Designing a nanobody against a Francisella LysR substrate binding domain

Our target is the LysR substrate binding domain protein from Francisella tularensis subsp. holarctica: MDSDYDLVIRMGNLVDSNLIVSPLRTVATKYVASHDFIQKHGQVTNPRQLENLPLIYGSVKRWSLISNKDKYTLHIHNNGIHVTSGRVMKQAALAGLGITRLVDIYVESDIKNGNLVEVLSDYTETTPLSIISLPVKYQLKRINSLIKYLKQHFNELYLEML

Our starting nanobody, numbered sequentially like the target, is: QVQLVESGGGLVQAGGSLRLSCAASGFSISDYVMWWYRQAPGKEREWVAAINTNGSRTWYADSVKGRFTISRDNAKNTVYLQMNSLKPEDTAVYYCNVRISSSGKPSKQYWGQGTQVTVSA

This is the structural model for those sequences.
Amino acid sequence: MDSDYDLVIRMGNLVDSNLIVSPLRTVATKYVASHDFIQKHGQVTNPRQLENLPLIYGSVKRWSLISNKDKYTLHIHNNGIHVTSGRVMKQAALAGLGITRLVDIYVESDIKNGNLVEVLSDYTETTPLSIISLPVKYQLKRINSLIKYLKQHFNELYLEML
Amino acid sequence: QVQLVESGGGLVQAGGSLRLSCAASGFSISDYVMWWYRQAPGKEREWVAAINTNGSRTWYADSVKGRFTISRDNAKNTVYLQMNSLKPEDTAVYYCNVRISSSGKPSKQYWGQGTQVTVSA
């Protein structure tokens, strides 16, 4: 944990026993494209198809696709559009420019209303999000109050930052 | 328990029409995109049509555009596929499908048992 921060939000399972872990929620990382993309390029049912399809990626250039029966690691080289934010990734996917990988908070409403199509759903990774703090910081009333507020309002706050 | 039950299949001559129904139970279709797929003997299941939650947008595979119409009646929890100008190549088992997504969890697909459509020359 960076000593300059009172709280850190972290994805993944944390094994450091010197920290207070306050669970926020679970997120699902989903692969999505527009209906127009699927109509043009065909159904996407095998992760190996991603090698030859247009991709939209951000900071994560290694996609691990694991299901009950299959495991595949994609290293993105020259078949993608590299963008700087999840918001741009979503807009590019809505425009039919490729398949992108995003946490469900970004795309839930677009999947529900049909503007985006989830593909490779058997390979969806679920990940806990947690608030991480030092024990001494956790005891502070203002820090504990902020943790409670974040737990109640995380999805709203996260979507406003988009 | 989520269930989808297709009906309305049968034998029809080329050029004819059929209307398929998909009755849903265990969930409200008003919350989800609904899908039709089909599977001809010896072939992989293929997508046919989709309709968004309120019916304002529909999508069709190229092979059925202009001939098939997907619709929904959310009050009856039922989805329809009107199939006109049927061709022998439309012969298949037709399946209704829903993808139920929960925040922070993997999506799950549910399928009906299917209804046979046979189009004779």

Every effect comes from comparing predicted interfaces, so structures and outcomes alike are computed rather than measured.

We begin with S103A/K105S/P106E, a far poorer predicted binder than the starting design, our baseline. In the baseline's CDR3, S103 hydrogen-bonds to target R25 and E108, K105 only grazes the surface, and P106 rests on target T124 and T126. The mutant cannot be placed reliably, perhaps because it loses both the serine hydroxyl and the proline's rigidity.

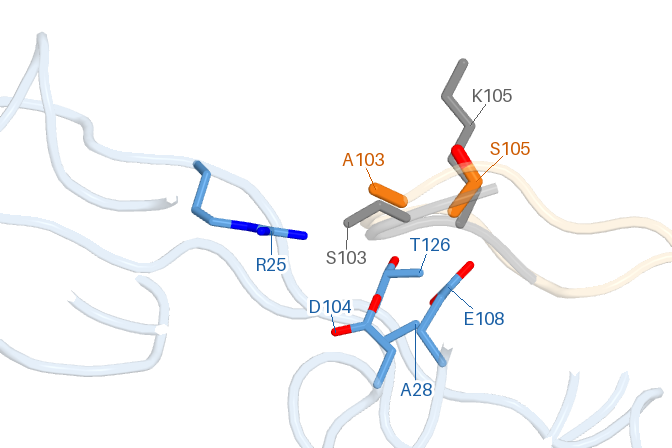
S103A and K105S near target R25, D104 and E108, with old side chains in gray, new ones in orange and target residues in blue. Here and below, any dashes link polar atoms that lie close in one sampled model; only those that persist from model to model count as bonds in the text.

V33E/G104N/K105R is computed to be strongly unfavorable. Binder V33 normally lies against target G114, and the backbone of binder G104 hydrogen-bonds to target D104. No dependable complex emerges, possibly because a charge replaces a nonpolar contact and a side chain intrudes where glycine has none.

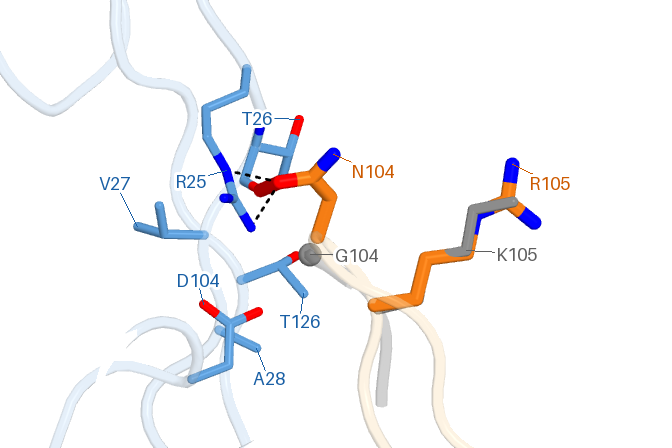
G104N and K105R beside target R25 to A28 and D104.

Next comes T53N/K105D/S107N, a much poorer predicted binder. T53 and K105 make little contact in the baseline, but S107 hydrogen-bonds to target K30 and E118. The mutant's placement is uncertain, though the longer asparagine may fit those partners badly.

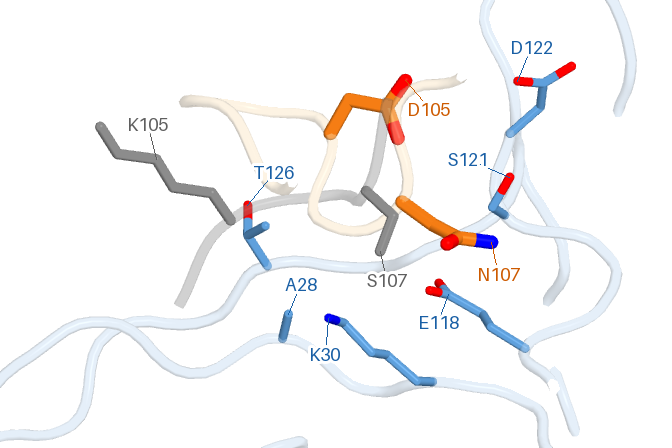
S107N and K105D overlaid on the baseline pose, near target K30, E118 and T126.

With S102T/G104H/S107I, the computed effect is very unfavorable. Isoleucine lacks the hydroxyl that S107 offers target K30 and E118, and histidine adds a ring where the binder backbone meets target D104. Either could explain why no convincing binding mode appears.

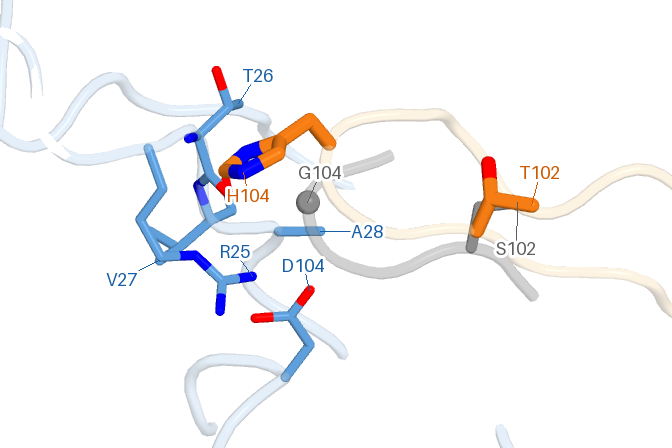
G104H and S102T overlaid on the baseline pose, near target R25 to A28 and D104.

D31E/V33S/S103G is a poorer predicted binder. Binder S33 gains hydrogen bonds to the backbone of target K112 and G114, and binder Y32, T53 and Y60 pick up contacts too. E31, like the aspartate, only brushes target K112. Meanwhile, G103 gives up the hydrogen bonds to target R25 and E108. That loss, or a floppier CDR3, may outweigh the gains.

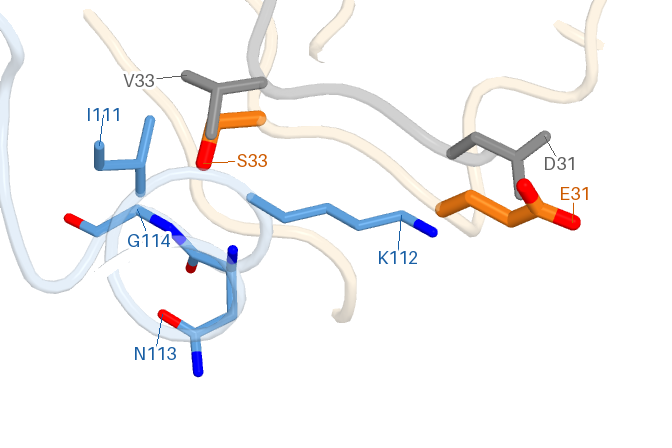
V33S and D31E beside target I111 to G114.

T53I/G104D/K105T is computed to be highly unfavorable. It puts an aspartate at the binder position whose backbone bonds to target D104, itself an aspartate. Repulsion is plausible, but we have no trustworthy structure in which to check it.

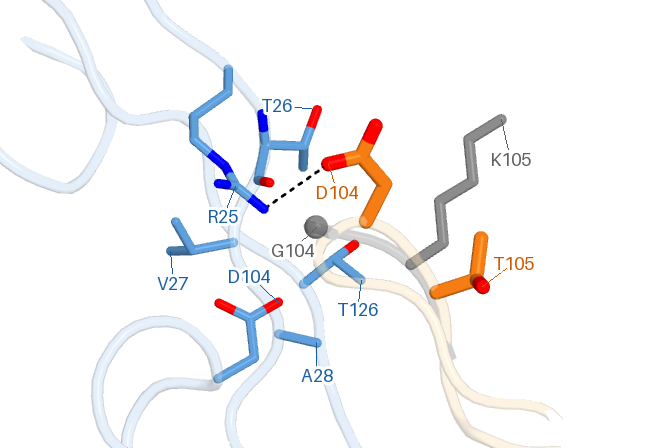
G104D and K105T near target R25, D104 and T126.

Now consider S101D/S103P/G104D, a far poorer predicted binder. It brings acidic side chains toward target D104 and E108, while proline removes the hydroxyl of S103 and constrains the loop. Charge and shape may both contribute to its lack of a settled pose.

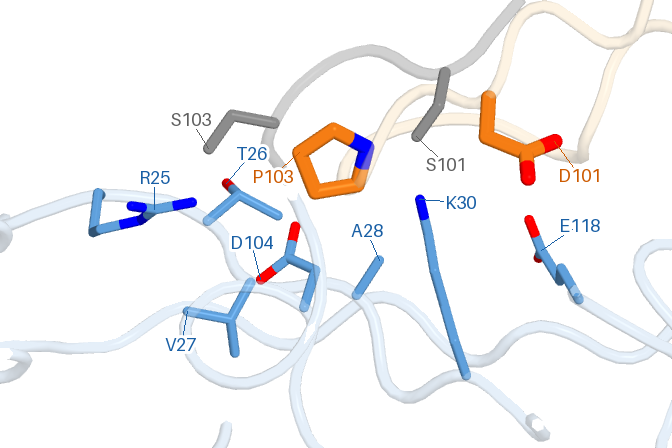
S103P and S101D overlaid on the baseline pose, near target R25, K30 and D104.

D31E/S103L/K105S is a better predicted binder. L103 trades serine's hydrogen bonds for packing against target D104, I105 and E108, and binder S101 now supplies a hydrogen bond to E108. E31 and S105 remain marginal contacts, and each has appeared in a poorer mutant. Leucine covering nonpolar surface on this helix is therefore the likeliest explanation, although it is not tested alone. All three substitutions enter the baseline.

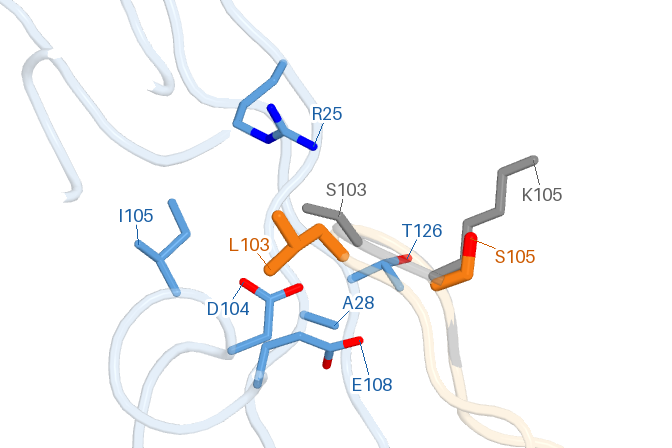
S103L and K105S near target D104, I105 and E108.

On that background, V33I/T53S/N54D is computed to be favorable. Where valine and threonine made only glancing contact, I33 sits against target G114 and S53 against target N113, forming backbone-to-backbone hydrogen bonds with target K112 and N113, respectively. Binder E31 gains a salt bridge to K112, and Y32 leans on the same lysine. Binder W47 reaches target H35, P106 leaves target T126, and D54 has no consistent partner. Together, the substitutions seem to seat CDR1 and CDR2 more closely, and we carry all three into the baseline.

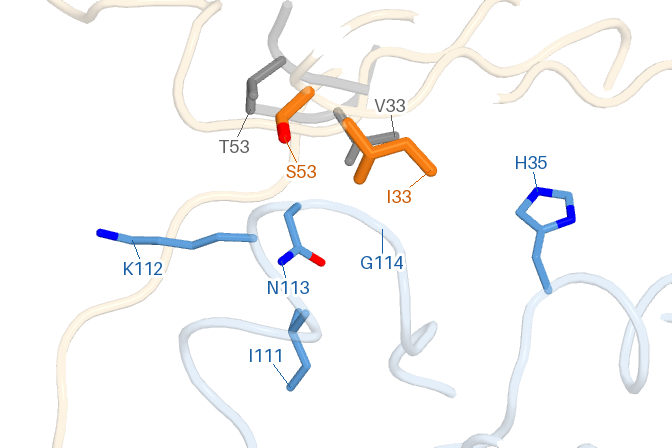
V33I and T53S near target H35 and I111 to G114.

R57H/W59L/S107V gives a much poorer predicted binder. In the baseline, target D36 takes a salt bridge from R57 and a hydrogen bond from W59, which also lies against target H35, while S107 bonds to target E118. The replacements are ill equipped to keep those polar links, which may be why the mutant finds no clear position.

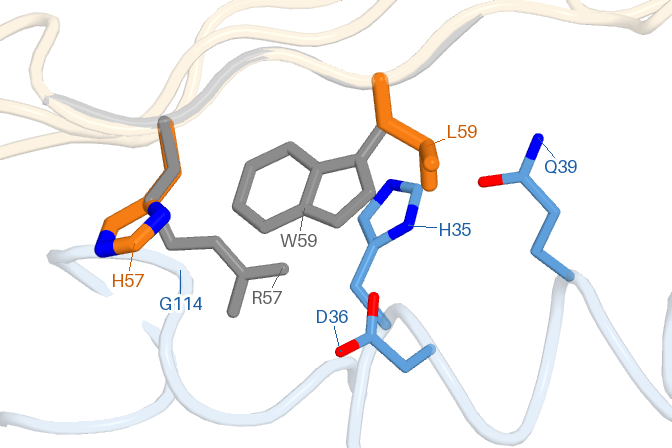
W59L and R57H overlaid on the baseline pose, near target H35, D36 and Q39.

For E31P/Y32W/S101R, the computed result is strongly unfavorable. P31 and W32 no longer hold target K112, and the backbone bonds of binder I33 and S53 disappear. R101 turns a hydrogen bond with target E108 into a salt bridge, but sits near the like charge of target K30. Fresh contacts from binder R57, W59 and R99 apparently cannot make up for the lost grip.

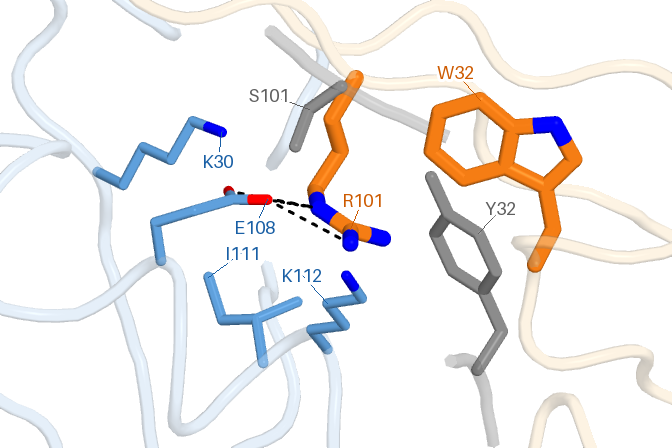
S101R and Y32W near target K30, E108, I111 and K112.

W59S/S101H/S105V is a far poorer predicted binder. Serine cannot cover target H35 as tryptophan does, and histidine may be too large to reproduce the bond from S101 to target E108. With the mutant's pose uncertain, both explanations remain inferences.

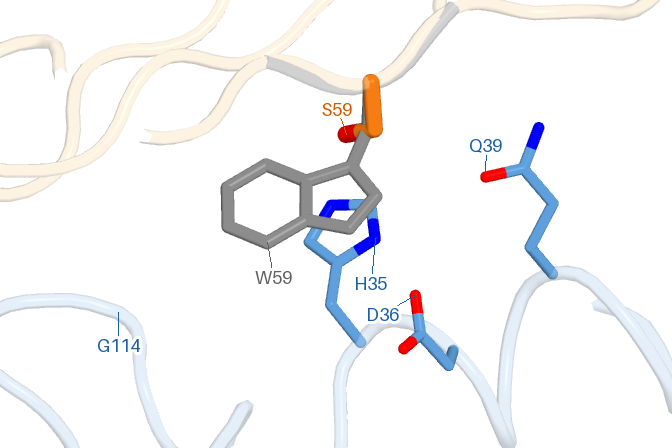
W59S overlaid on the baseline pose, near target H35, D36 and Q39.

Turning to Y32R/R57Y/G104D, we find it computed to be very unfavorable. Arginine replaces the ring beside positive target K112, tyrosine forfeits the salt bridge to target D36, and aspartate again occupies the position facing target D104. Each looks electrostatically costly, although no reliable complex is available to confirm it.

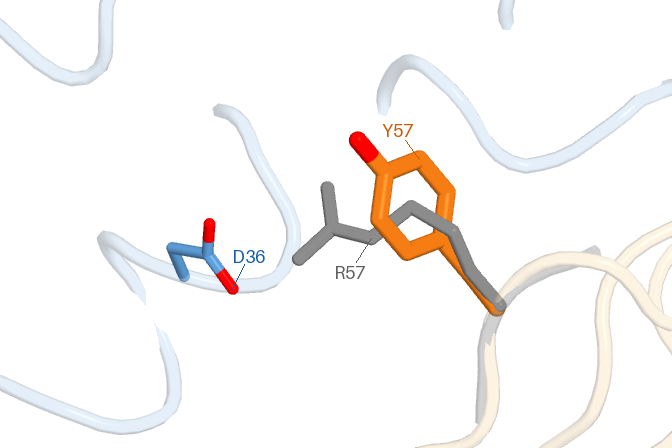
R57Y overlaid on the baseline pose, beside target D36.

Y32E/I33Y/R57Y also yields a much poorer predicted binder. Glutamate might seem a match for target K112, but it removes the aromatic packing there. Tyrosine at binder 33 may crowd target G114, and the arginine facing target D36 is gone. The binding mode is left unresolved.

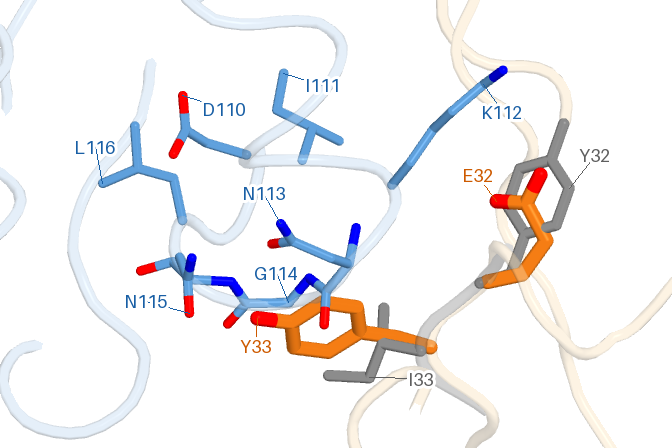
I33Y and Y32E overlaid on the baseline pose, along target D110 to L116.

S53L/L103Y/S107F is computed to be highly unfavorable. Every side chain grows at an established contact: S53 with target N113, L103 with target R25 and the helix around I105, and S107 with target E118. Crowding could be why the mutant has no credible placement.

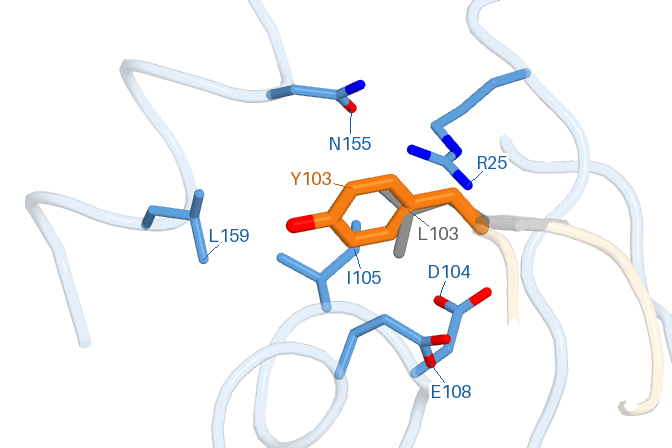
L103Y among target R25, D104, I105 and E108.

I33L/G104R/P106L is a far poorer predicted binder. It shifts the side-chain branching against target G114, replaces the glycine facing target D104 and removes the proline resting on target T124. No dependable pose results. Since positive, negative and neutral replacements of G104 all occur in poor mutants, space or backbone shape may matter more there than charge.

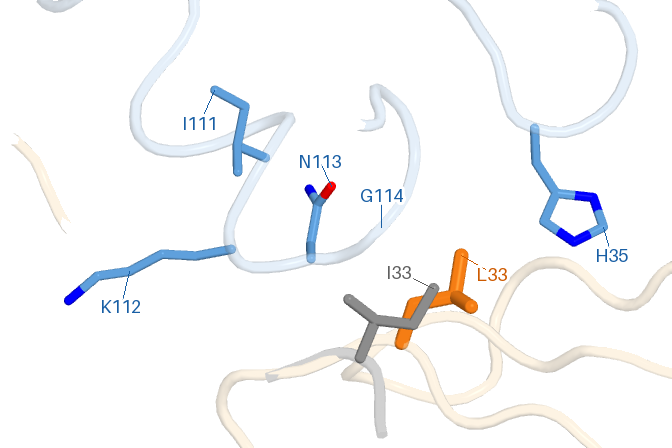
I33L near target H35 and I111 to G114.

The best design overall is thus D31E/V33I/T53S/N54D/S103L/K105S, a far better predicted binder than the start, with an interface modelled at moderate confidence. Its sequence is: QVQLVESGGGLVQAGGSLRLSCAASGFSISEYIMWWYRQAPGKEREWVAAINSDGSRTWYADSVKGRFTISRDNAKNTVYLQMNSLKPEDTAVYYCNVRISSLGSPSKQYWGQGTQVTVSA

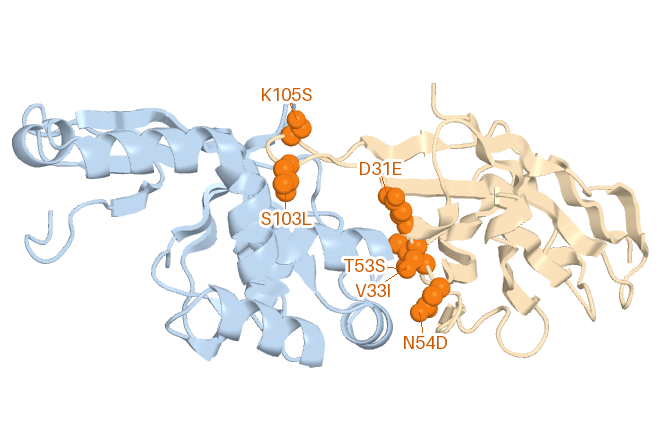
The whole final complex, with the target in pale blue, the binder in pale orange and side chains that differ from the start as orange spheres.

So what does this target want? Substitutions always come in groups here, so the preferences at single positions are inferred. Along target K112 to G114, the predictions favor an acid at binder 31, tyrosine at 32, isoleucine at 33 and a small serine at 53, allowing the backbones to pair. Around target H35, D36 and Q39, they favor keeping binder W35, W47 and W59 for aromatic packing and R57 for its salt bridge.

In CDR3, the predictions favor leucine at 103 against target R25, D104, I105 and E108, small hydroxyl side chains at 101 and 107 for target E108 and E118, glycine at 104 and proline at 106. They argue against adding any of the tested side chains at binder 104, putting bulk in place of the contacting serines, or giving up the hold on target K112 and D36.